# Reading an Interface: A Minibinder Against the Methyltransferase RlmH

## The target and its site

The target was ribosomal RNA large subunit methyltransferase H (RlmH) from Eubacteriales, an enzyme that methylates the RNA of the large ribosomal subunit. The binder was a minibinder, a small helical protein of 65 residues. Every structure here was modelled and every outcome is a predicted change in binding; nothing was measured, and whether any of these designs really binds is unknown.

Target sequence: MTSVTIIHVGDFKEKYFKDAENEYIKRLKAFCDYKTICIKEESAFGEDSEKLIKKALEKEATAIRAAIPKQAVKIAMCIEGKQLSSTKFADLFKAESRPICFIIGSSFGLDENLKKECDVRLSMSEMTFPHMLARVMLAEQVYRAFAINTGKKYHK

Starting binder sequence: SNENEFVSREEVERLLEELLKVAKKKGDKELLEFARSAMKYLRKGGKFTKAQMRVMEHILEFFSQ

The site combined three surfaces of the target. One helix offered Y16, F17, D19, A20, E23 and Y24. A loop running from M124 to P130 supplied the greasy side chains M127 and F129. A further helix ran from M132 past M137 to E140, Q141 and R144, so it began oily and ended polar and charged.

The starting binder met this site with its second and third helices. From helix 2, F34 sat among the target's M127, F129, P130 and L133, while A38 and Y41 lay against M127. From helix 3, Q52 hydrogen-bonded to the backbone of M124, V55 touched V136, M137 and E140, and F62 and F63 rested on Y16. Each candidate below was compared with the parent sequence, meaning the best design up to that point.

## 1. Candidate F34S, Y41K

This candidate carried two swaps in helix 2, F34S and Y41K, and its predicted binding was far weaker. The parent sequence stayed as it was. F34 had filled a greasy patch made by the target's M127, F129, P130 and L133, and Y41 had lain against M127. With both changed, the modelling gave no binding arrangement reliable enough to read contacts from. A likely reason is that small, polar S34 could not replace the oily bulk of phenylalanine, though the share owed to Y41K is unknown.

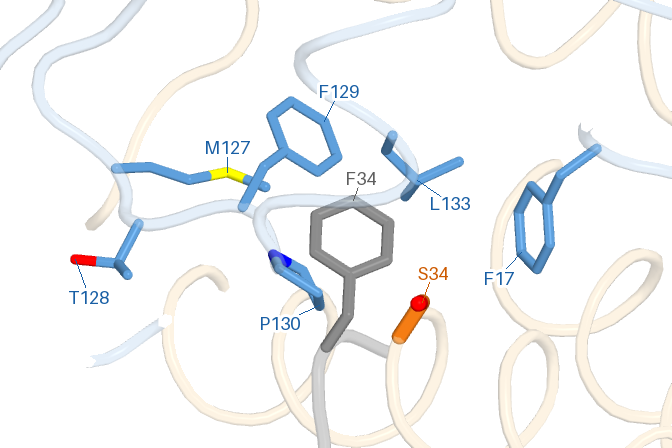
Close-up of F34S near the target's M127, F129, P130 and L133, with the old side chain gray, the new one orange and target residues blue. These views use one predicted model apiece and draw its polar contacts as dashes; the text follows the consensus of the predictions, so the two can differ.

## 2. Candidate L31M, S37K

Here the swaps were L31M and S37K, both in helix 2, and predicted binding was stronger. Both were carried forward into the parent sequence. L31 had touched the target's Y16; M31 lay against F17 instead. S37 had made only marginal contact with M127, whereas the longer K37 rested on it. E30 lost its contact with M132. The added reach of K37 may have helped, but the two swaps were not separated.

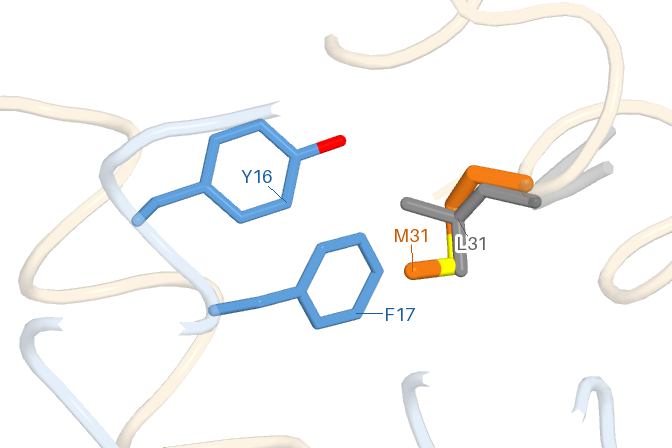
Close-up of L31M beside the target's Y16 and F17.

## 3. Candidate A51S

A51S was a single swap in helix 3, and it was predicted to be advantageous, so S51 joined the parent sequence. A51 had sat at the edge of the target's E140, Q141 and R144 without engaging them firmly. S51 hydrogen-bonded to E140 and Q141 and lay against R144. The inference is simple: a small hydroxyl group suited a polar neighborhood that alanine could not answer.

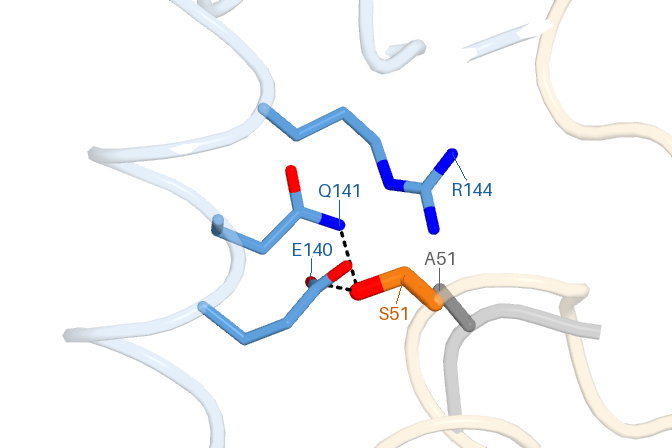
Close-up of A51S with the target's E140, Q141 and R144.

## 4. Candidate F62K, F63M

Two neighbors near the end of helix 3 were changed, F62K and F63M, and the pair was expected to enhance affinity. Both were kept. F62 had rested on the target's Y16, D19 and A20. K62 held those contacts and added a salt bridge with E23. M63 stayed on Y16, as F63 had. Lysine's positive charge plausibly suited a surface carrying the acidic D19 and E23, although F63M may have contributed too.

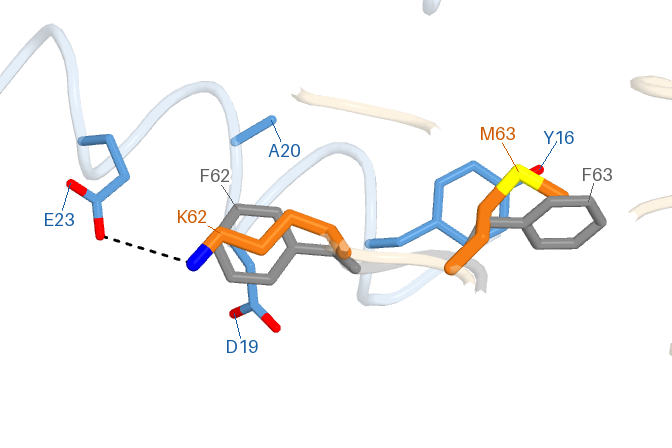
Close-up of F62K and F63M around the target's Y16, D19, A20 and E23.

## 5. Candidate D28I, S51Y

This candidate joined D28I, in the loop before helix 2, to S51Y in helix 3. Predicted binding was weaker, and the parent sequence was retained. D28 had hydrogen-bonded to the target's Y16; I28 merely lay against it. S51 had hydrogen-bonded to E140 and Q141, while Y51 lost both bonds and rested on R144. Hydrogen bonds thus disappeared at both positions, which may explain the decline, but the two effects could not be told apart.

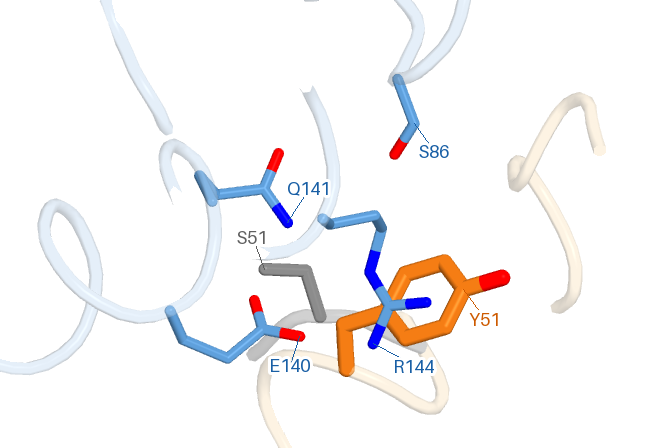
Close-up of S51Y near the target's S86, E140, Q141 and R144.

## 6. Candidate K50R

K50R, at the start of helix 3, was a single swap and was predicted to be tolerated, with binding about the same. It was not carried forward. Neither K50 nor R50 held a steady contact with the target, and both side chains are long and positively charged. Little change is what one would expect from so similar a replacement.

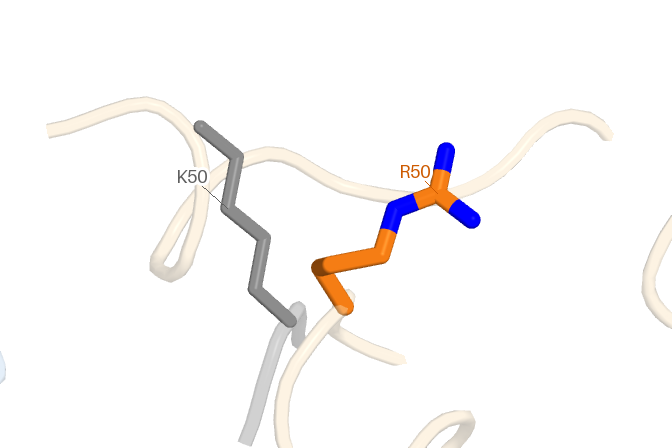
Close-up of K50R, with no target residue close enough to be drawn.

## 7. Candidate R54Q, V55A

Adjacent helix 3 residues were changed here, R54Q and V55A, and predicted binding was stronger. Both swaps entered the parent sequence. R54 had lain against the target's K156; Q54 moved to E140. V55 had touched V136, M137 and E140, whereas the smaller A55 kept only M137. The binder's M56 gained a contact with M137. These contacts do not clearly explain the gain, since V55A gave up more than it replaced, and neither swap was tested alone.

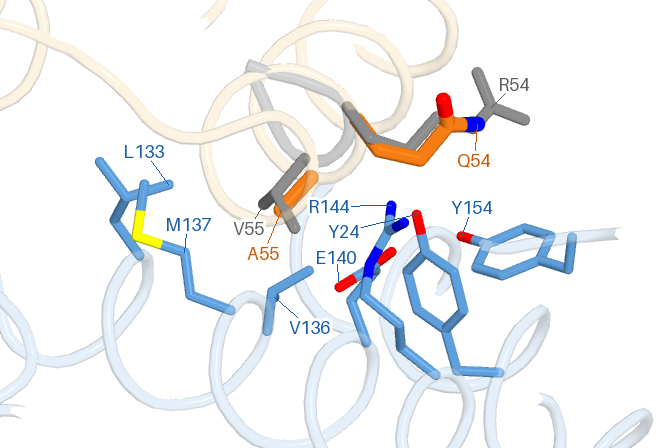
Close-up of R54Q and V55A among the target's V136, M137, E140 and R144.

## 8. Candidate Q54R, H58L

Q54R returned arginine to position 54 and was paired with H58L, also in helix 3. The result was predicted to be neutral, and the parent sequence did not change. Q54 had rested on the target's E140, and R54 did the same, but with its positive charge close to that of R27. H58 had touched A20, E23 and Y24, and L58 touched all three. Because those contacts need no particular polar group, leucine could plausibly stand in for histidine.

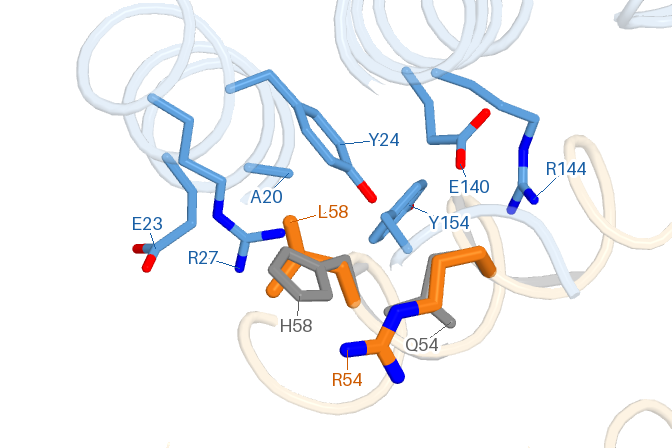
Close-up of Q54R and H58L near the target's A20, E23, Y24, R27 and E140.

## 9. Candidate E5Y, E30H

The swaps were E5Y, in the loop before helix 1, and E30H, in helix 2. Together they were expected to reduce affinity, so neither was kept. Position 5 made no steady contact with the target before or after. E30 had rested on the target's P130 and M132; H30 kept M132 alone. The loss of negative charge at position 30 may have mattered, but E5Y cannot be ruled out as a contributor.

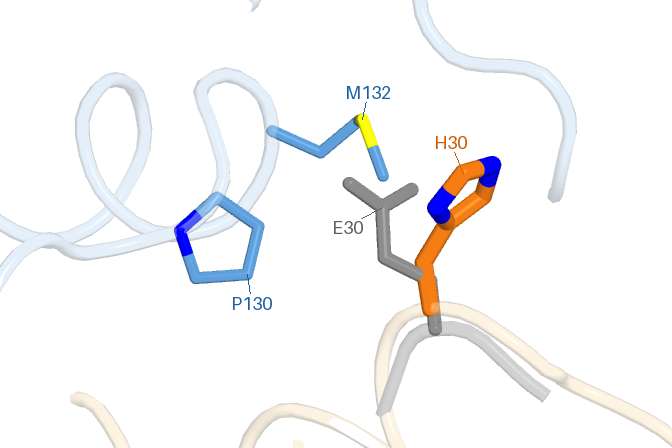
Close-up of E30H beside the target's P130 and M132.

## 10. Candidate Q54R, K62Y

This candidate combined Q54R with K62Y, both in helix 3, and predicted binding was essentially unchanged. The parent sequence stood. R54 kept the contact with the target's E140 and gained a hydrogen bond from its own backbone to Y24. K62 had rested on Y16, D19 and A20; Y62 did too, and hydrogen-bonded to E23. Tyrosine, being both aromatic and polar, was a reasonable substitute on this mixed surface, at least alongside R54.

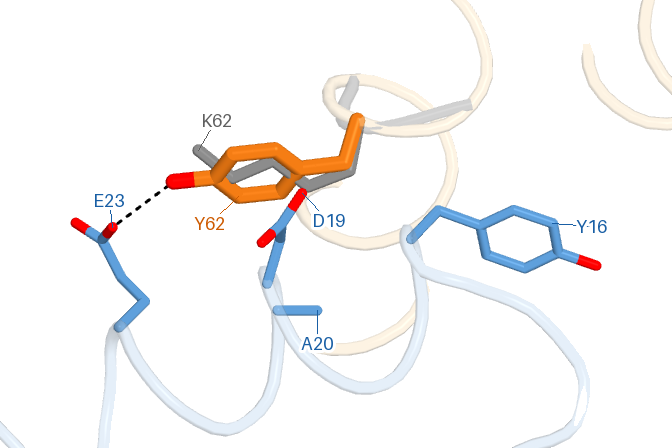
Close-up of K62Y with the target's Y16, D19, A20 and E23.

## 11. Candidate S51W

S51W was a single swap, and it was predicted to be severely damaging. The parent sequence kept S51, which hydrogen-bonded to the target's E140 and Q141 and lay against R144. W51 lost both bonds and rested on M124, M137 and Q141 instead. Nearby, the binder's Q52 and M56 lost their contacts with M137, and Q54 lost E140. The likeliest reason is size: the large indole appears to have disturbed its surroundings.

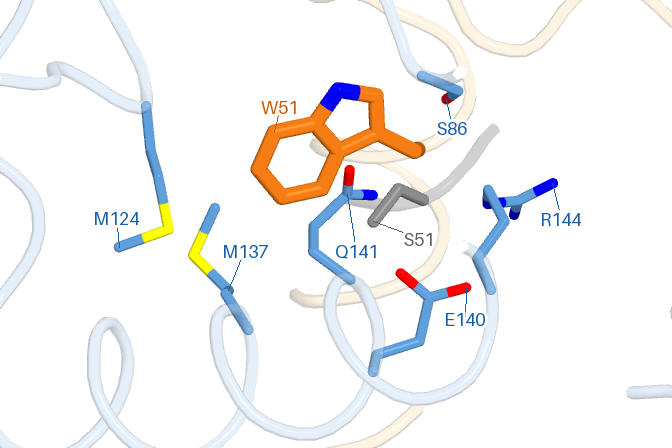
Close-up of S51W among the target's M124, M137, E140, Q141 and R144.

## 12. Candidate S51R

With the single swap S51R, predicted binding was far weaker, and S51 remained. R51 hydrogen-bonded to the target's S86 and Q141, but it lost the bond to E140 and brought its positive charge close to that of R144. Q52 and Q54 also lost their contacts with M137 and E140. Repulsion between like charges probably contributed. New hydrogen bonds from S1 and E3 of the binder did not offset the loss.

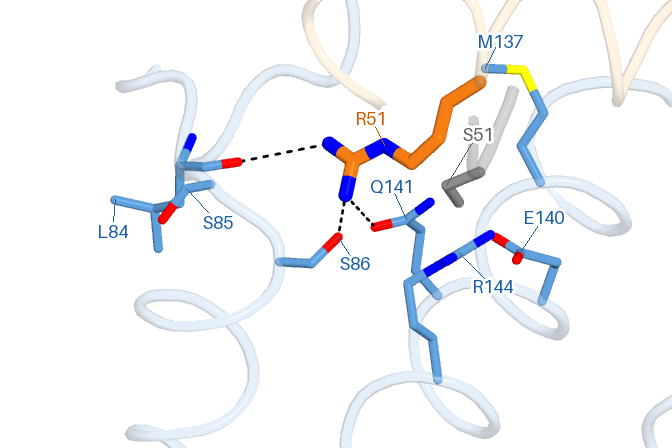
Close-up of S51R near the target's S86, E140, Q141 and R144.

## 13. Candidate N4H, E30D

N4H, in the loop before helix 1, was paired with E30D in helix 2. The combination was predicted to be tolerated, with no real change, and was not carried forward. Position 4 had no steady contact with the target in either form. E30 had touched P130 and M132, and D30 kept only M132. Since aspartate preserves the negative charge, it may have been a mild enough replacement despite being shorter.

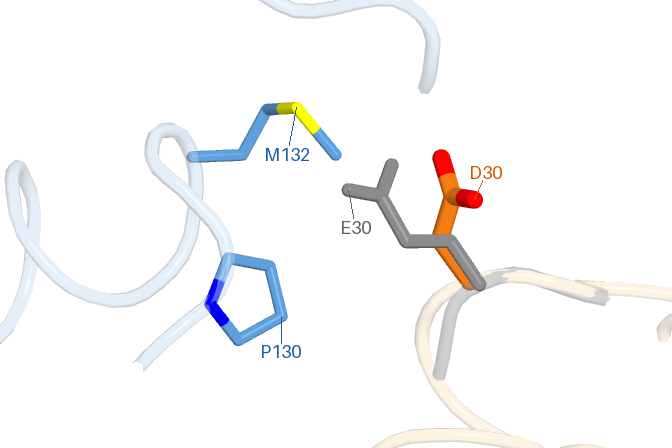
Close-up of E30D beside the target's P130 and M132.

## 14. Candidate F6Y, Y41W

The swaps F6Y, before helix 1, and Y41W, in helix 2, left predicted binding about level. The parent sequence was unchanged. Position 6 made no steady contact with the target in either form. Y41 had hydrogen-bonded to E126 and rested on E126 and M127; W41 kept only M127. F48 of the binder also let go of M127. One broad aromatic ring replaced another against that methionine, which may be why the lost hydrogen bond cost so little.

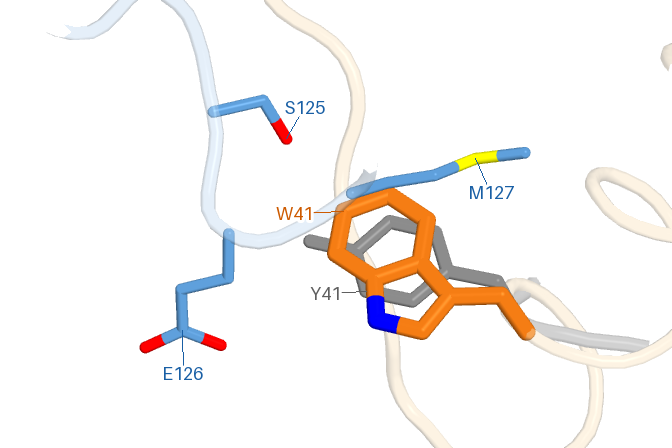
Close-up of Y41W with the target's S125, E126 and M127.

## 15. Candidate E3I, F34K

E3I, near the start of the chain, came with F34K in helix 2, and the pair was predicted to be severely damaging. The parent sequence was retained. E3 had held no steady contact, while F34 still sat among the target's M127, F129, P130 and L133. The model offered no trustworthy arrangement for the new pair, so its contacts cannot be described. A charged lysine was probably a poor match for that oily patch.

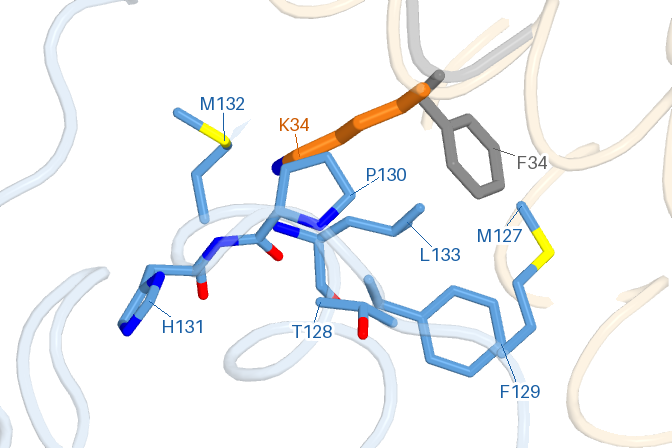
Close-up of F34K, laid onto the earlier design's pose, near the target's M127, F129, P130 and L133.

## 16. Candidate S51E

S51E, again a single swap, was expected to reduce affinity, and S51 was kept. E51 hydrogen-bonded to the target's S86 but lost E140, Q141 and R144. Q54 gained hydrogen bonds to R144 and Y154, yet these did not rescue the prediction. Placing a negative side chain where serine had bonded to the acidic E140 was probably unfavorable.

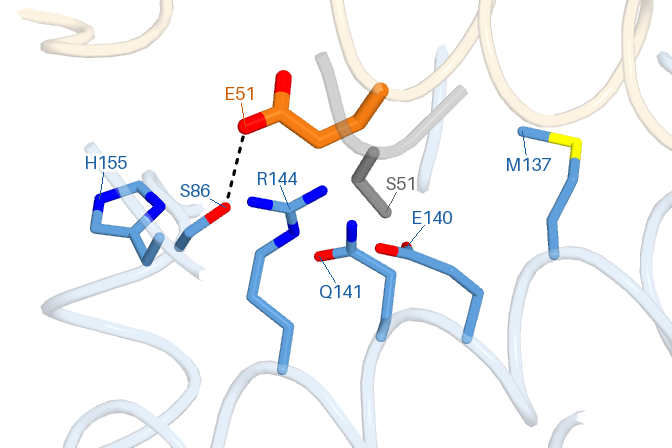
Close-up of S51E around the target's S86, E140, Q141 and R144.

## 17. Candidate S51H

For the single swap S51H, predicted binding was weaker, and the parent sequence stayed in place. H51 hydrogen-bonded to the target's S86 and R144 and still rested on R144, but the bonds to E140 and Q141 were gone. Q52 and M56 lost M137, and Q54 lost E140. Histidine is polar, so polarity alone was evidently not enough; its greater bulk is a plausible cause.

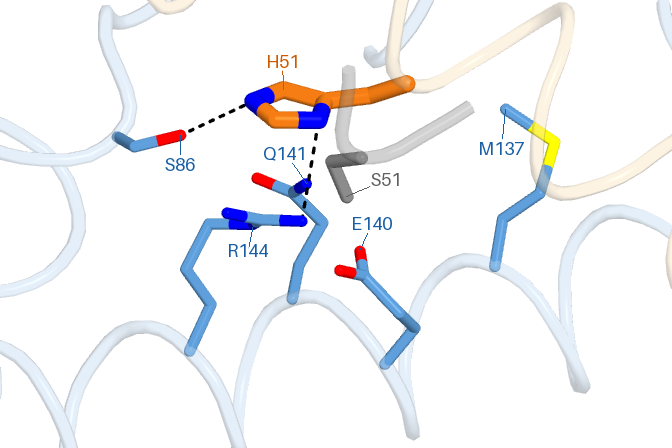
Close-up of S51H near the target's S86, E140, Q141 and R144.

## 18. Candidate F34Y, Q52D

The swaps were F34Y in helix 2 and Q52D in helix 3, and predicted binding was far weaker. Neither was adopted. Y34 kept all of F34's neighbors: M127, F129, P130 and L133. Q52 had hydrogen-bonded to the backbone of the target's M124 and rested on F129 and M137; D52 kept only M137. The visible losses were thus mostly at position 52, where a shorter, charged side chain replaced a neutral one, but F34Y may also have done harm.

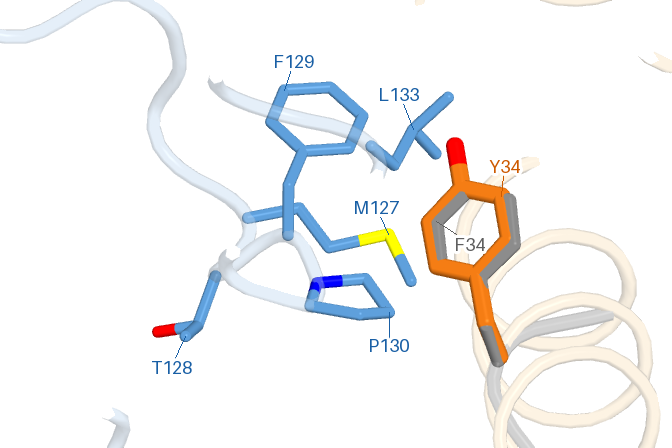
Close-up of F34Y among the target's M127, F129, P130 and L133.

## The final design

The best design overall was candidate 7, which no later candidate surpassed. It carried L31M, S37K, A51S, R54Q, V55A, F62K and F63M, and its predicted binding was far stronger than that of the starting binder.

Final binder sequence: SNENEFVSREEVERLLEELLKVAKKKGDKEMLEFARKAMKYLRKGGKFTKSQMQAMEHILEKMSQ

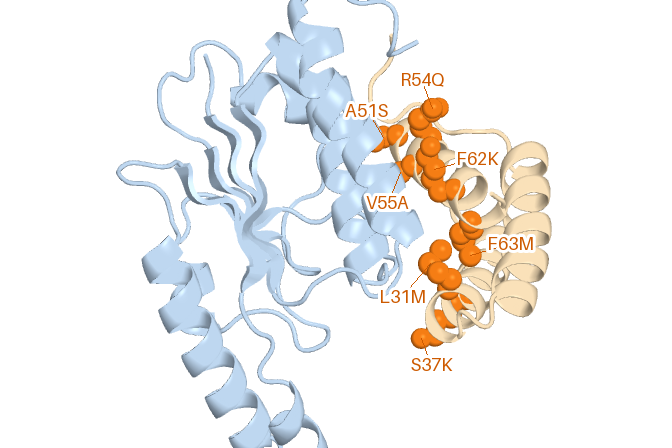
The whole final complex, with the target pale blue, the binder pale orange and the side chains that differ from the start shown as orange spheres.

## What this target wants from a binder

The predictions favored an oily anchor at position 34, facing the target's M127, F129, P130 and L133. Phenylalanine filled that role. Serine and lysine each appeared in a pair that fared far worse, and so did tyrosine, though its partner Q52D clouds that result. Glutamine at 52, bonded to the backbone of M124, was worth keeping for the same uncertain reason.

Position 51 gave the clearest lesson, because most of its swaps were made alone. Beside E140, Q141 and R144, the predictions favored a side chain both small and polar. Serine improved on alanine, while tryptophan, arginine, glutamate and histidine all weakened predicted binding, as did tyrosine when paired with D28I. Bulk is best avoided here, even when it brings new hydrogen bonds.

Near D19 and E23, lysine at 62 was favored alongside M63, and tyrosine was tolerated at 62 alongside R54. Position 41, against M127, accepted tyrosine or tryptophan, while lysine there appeared only in a failed pair. At position 30, the predictions leaned toward a negative side chain: aspartate was tolerated and histidine was not, each with a second swap present. Position 58 accepted histidine or leucine.

Some gains remain unassigned. M31 and K37 arrived together, as did Q54 and A55, and arginine returned to 54 twice without a clear change, so the case for glutamine there is weak. Overall, the predictions favored an aromatic anchor in the greasy patch, a small hydroxyl beside E140 and Q141, and positive charge near the acidic helix.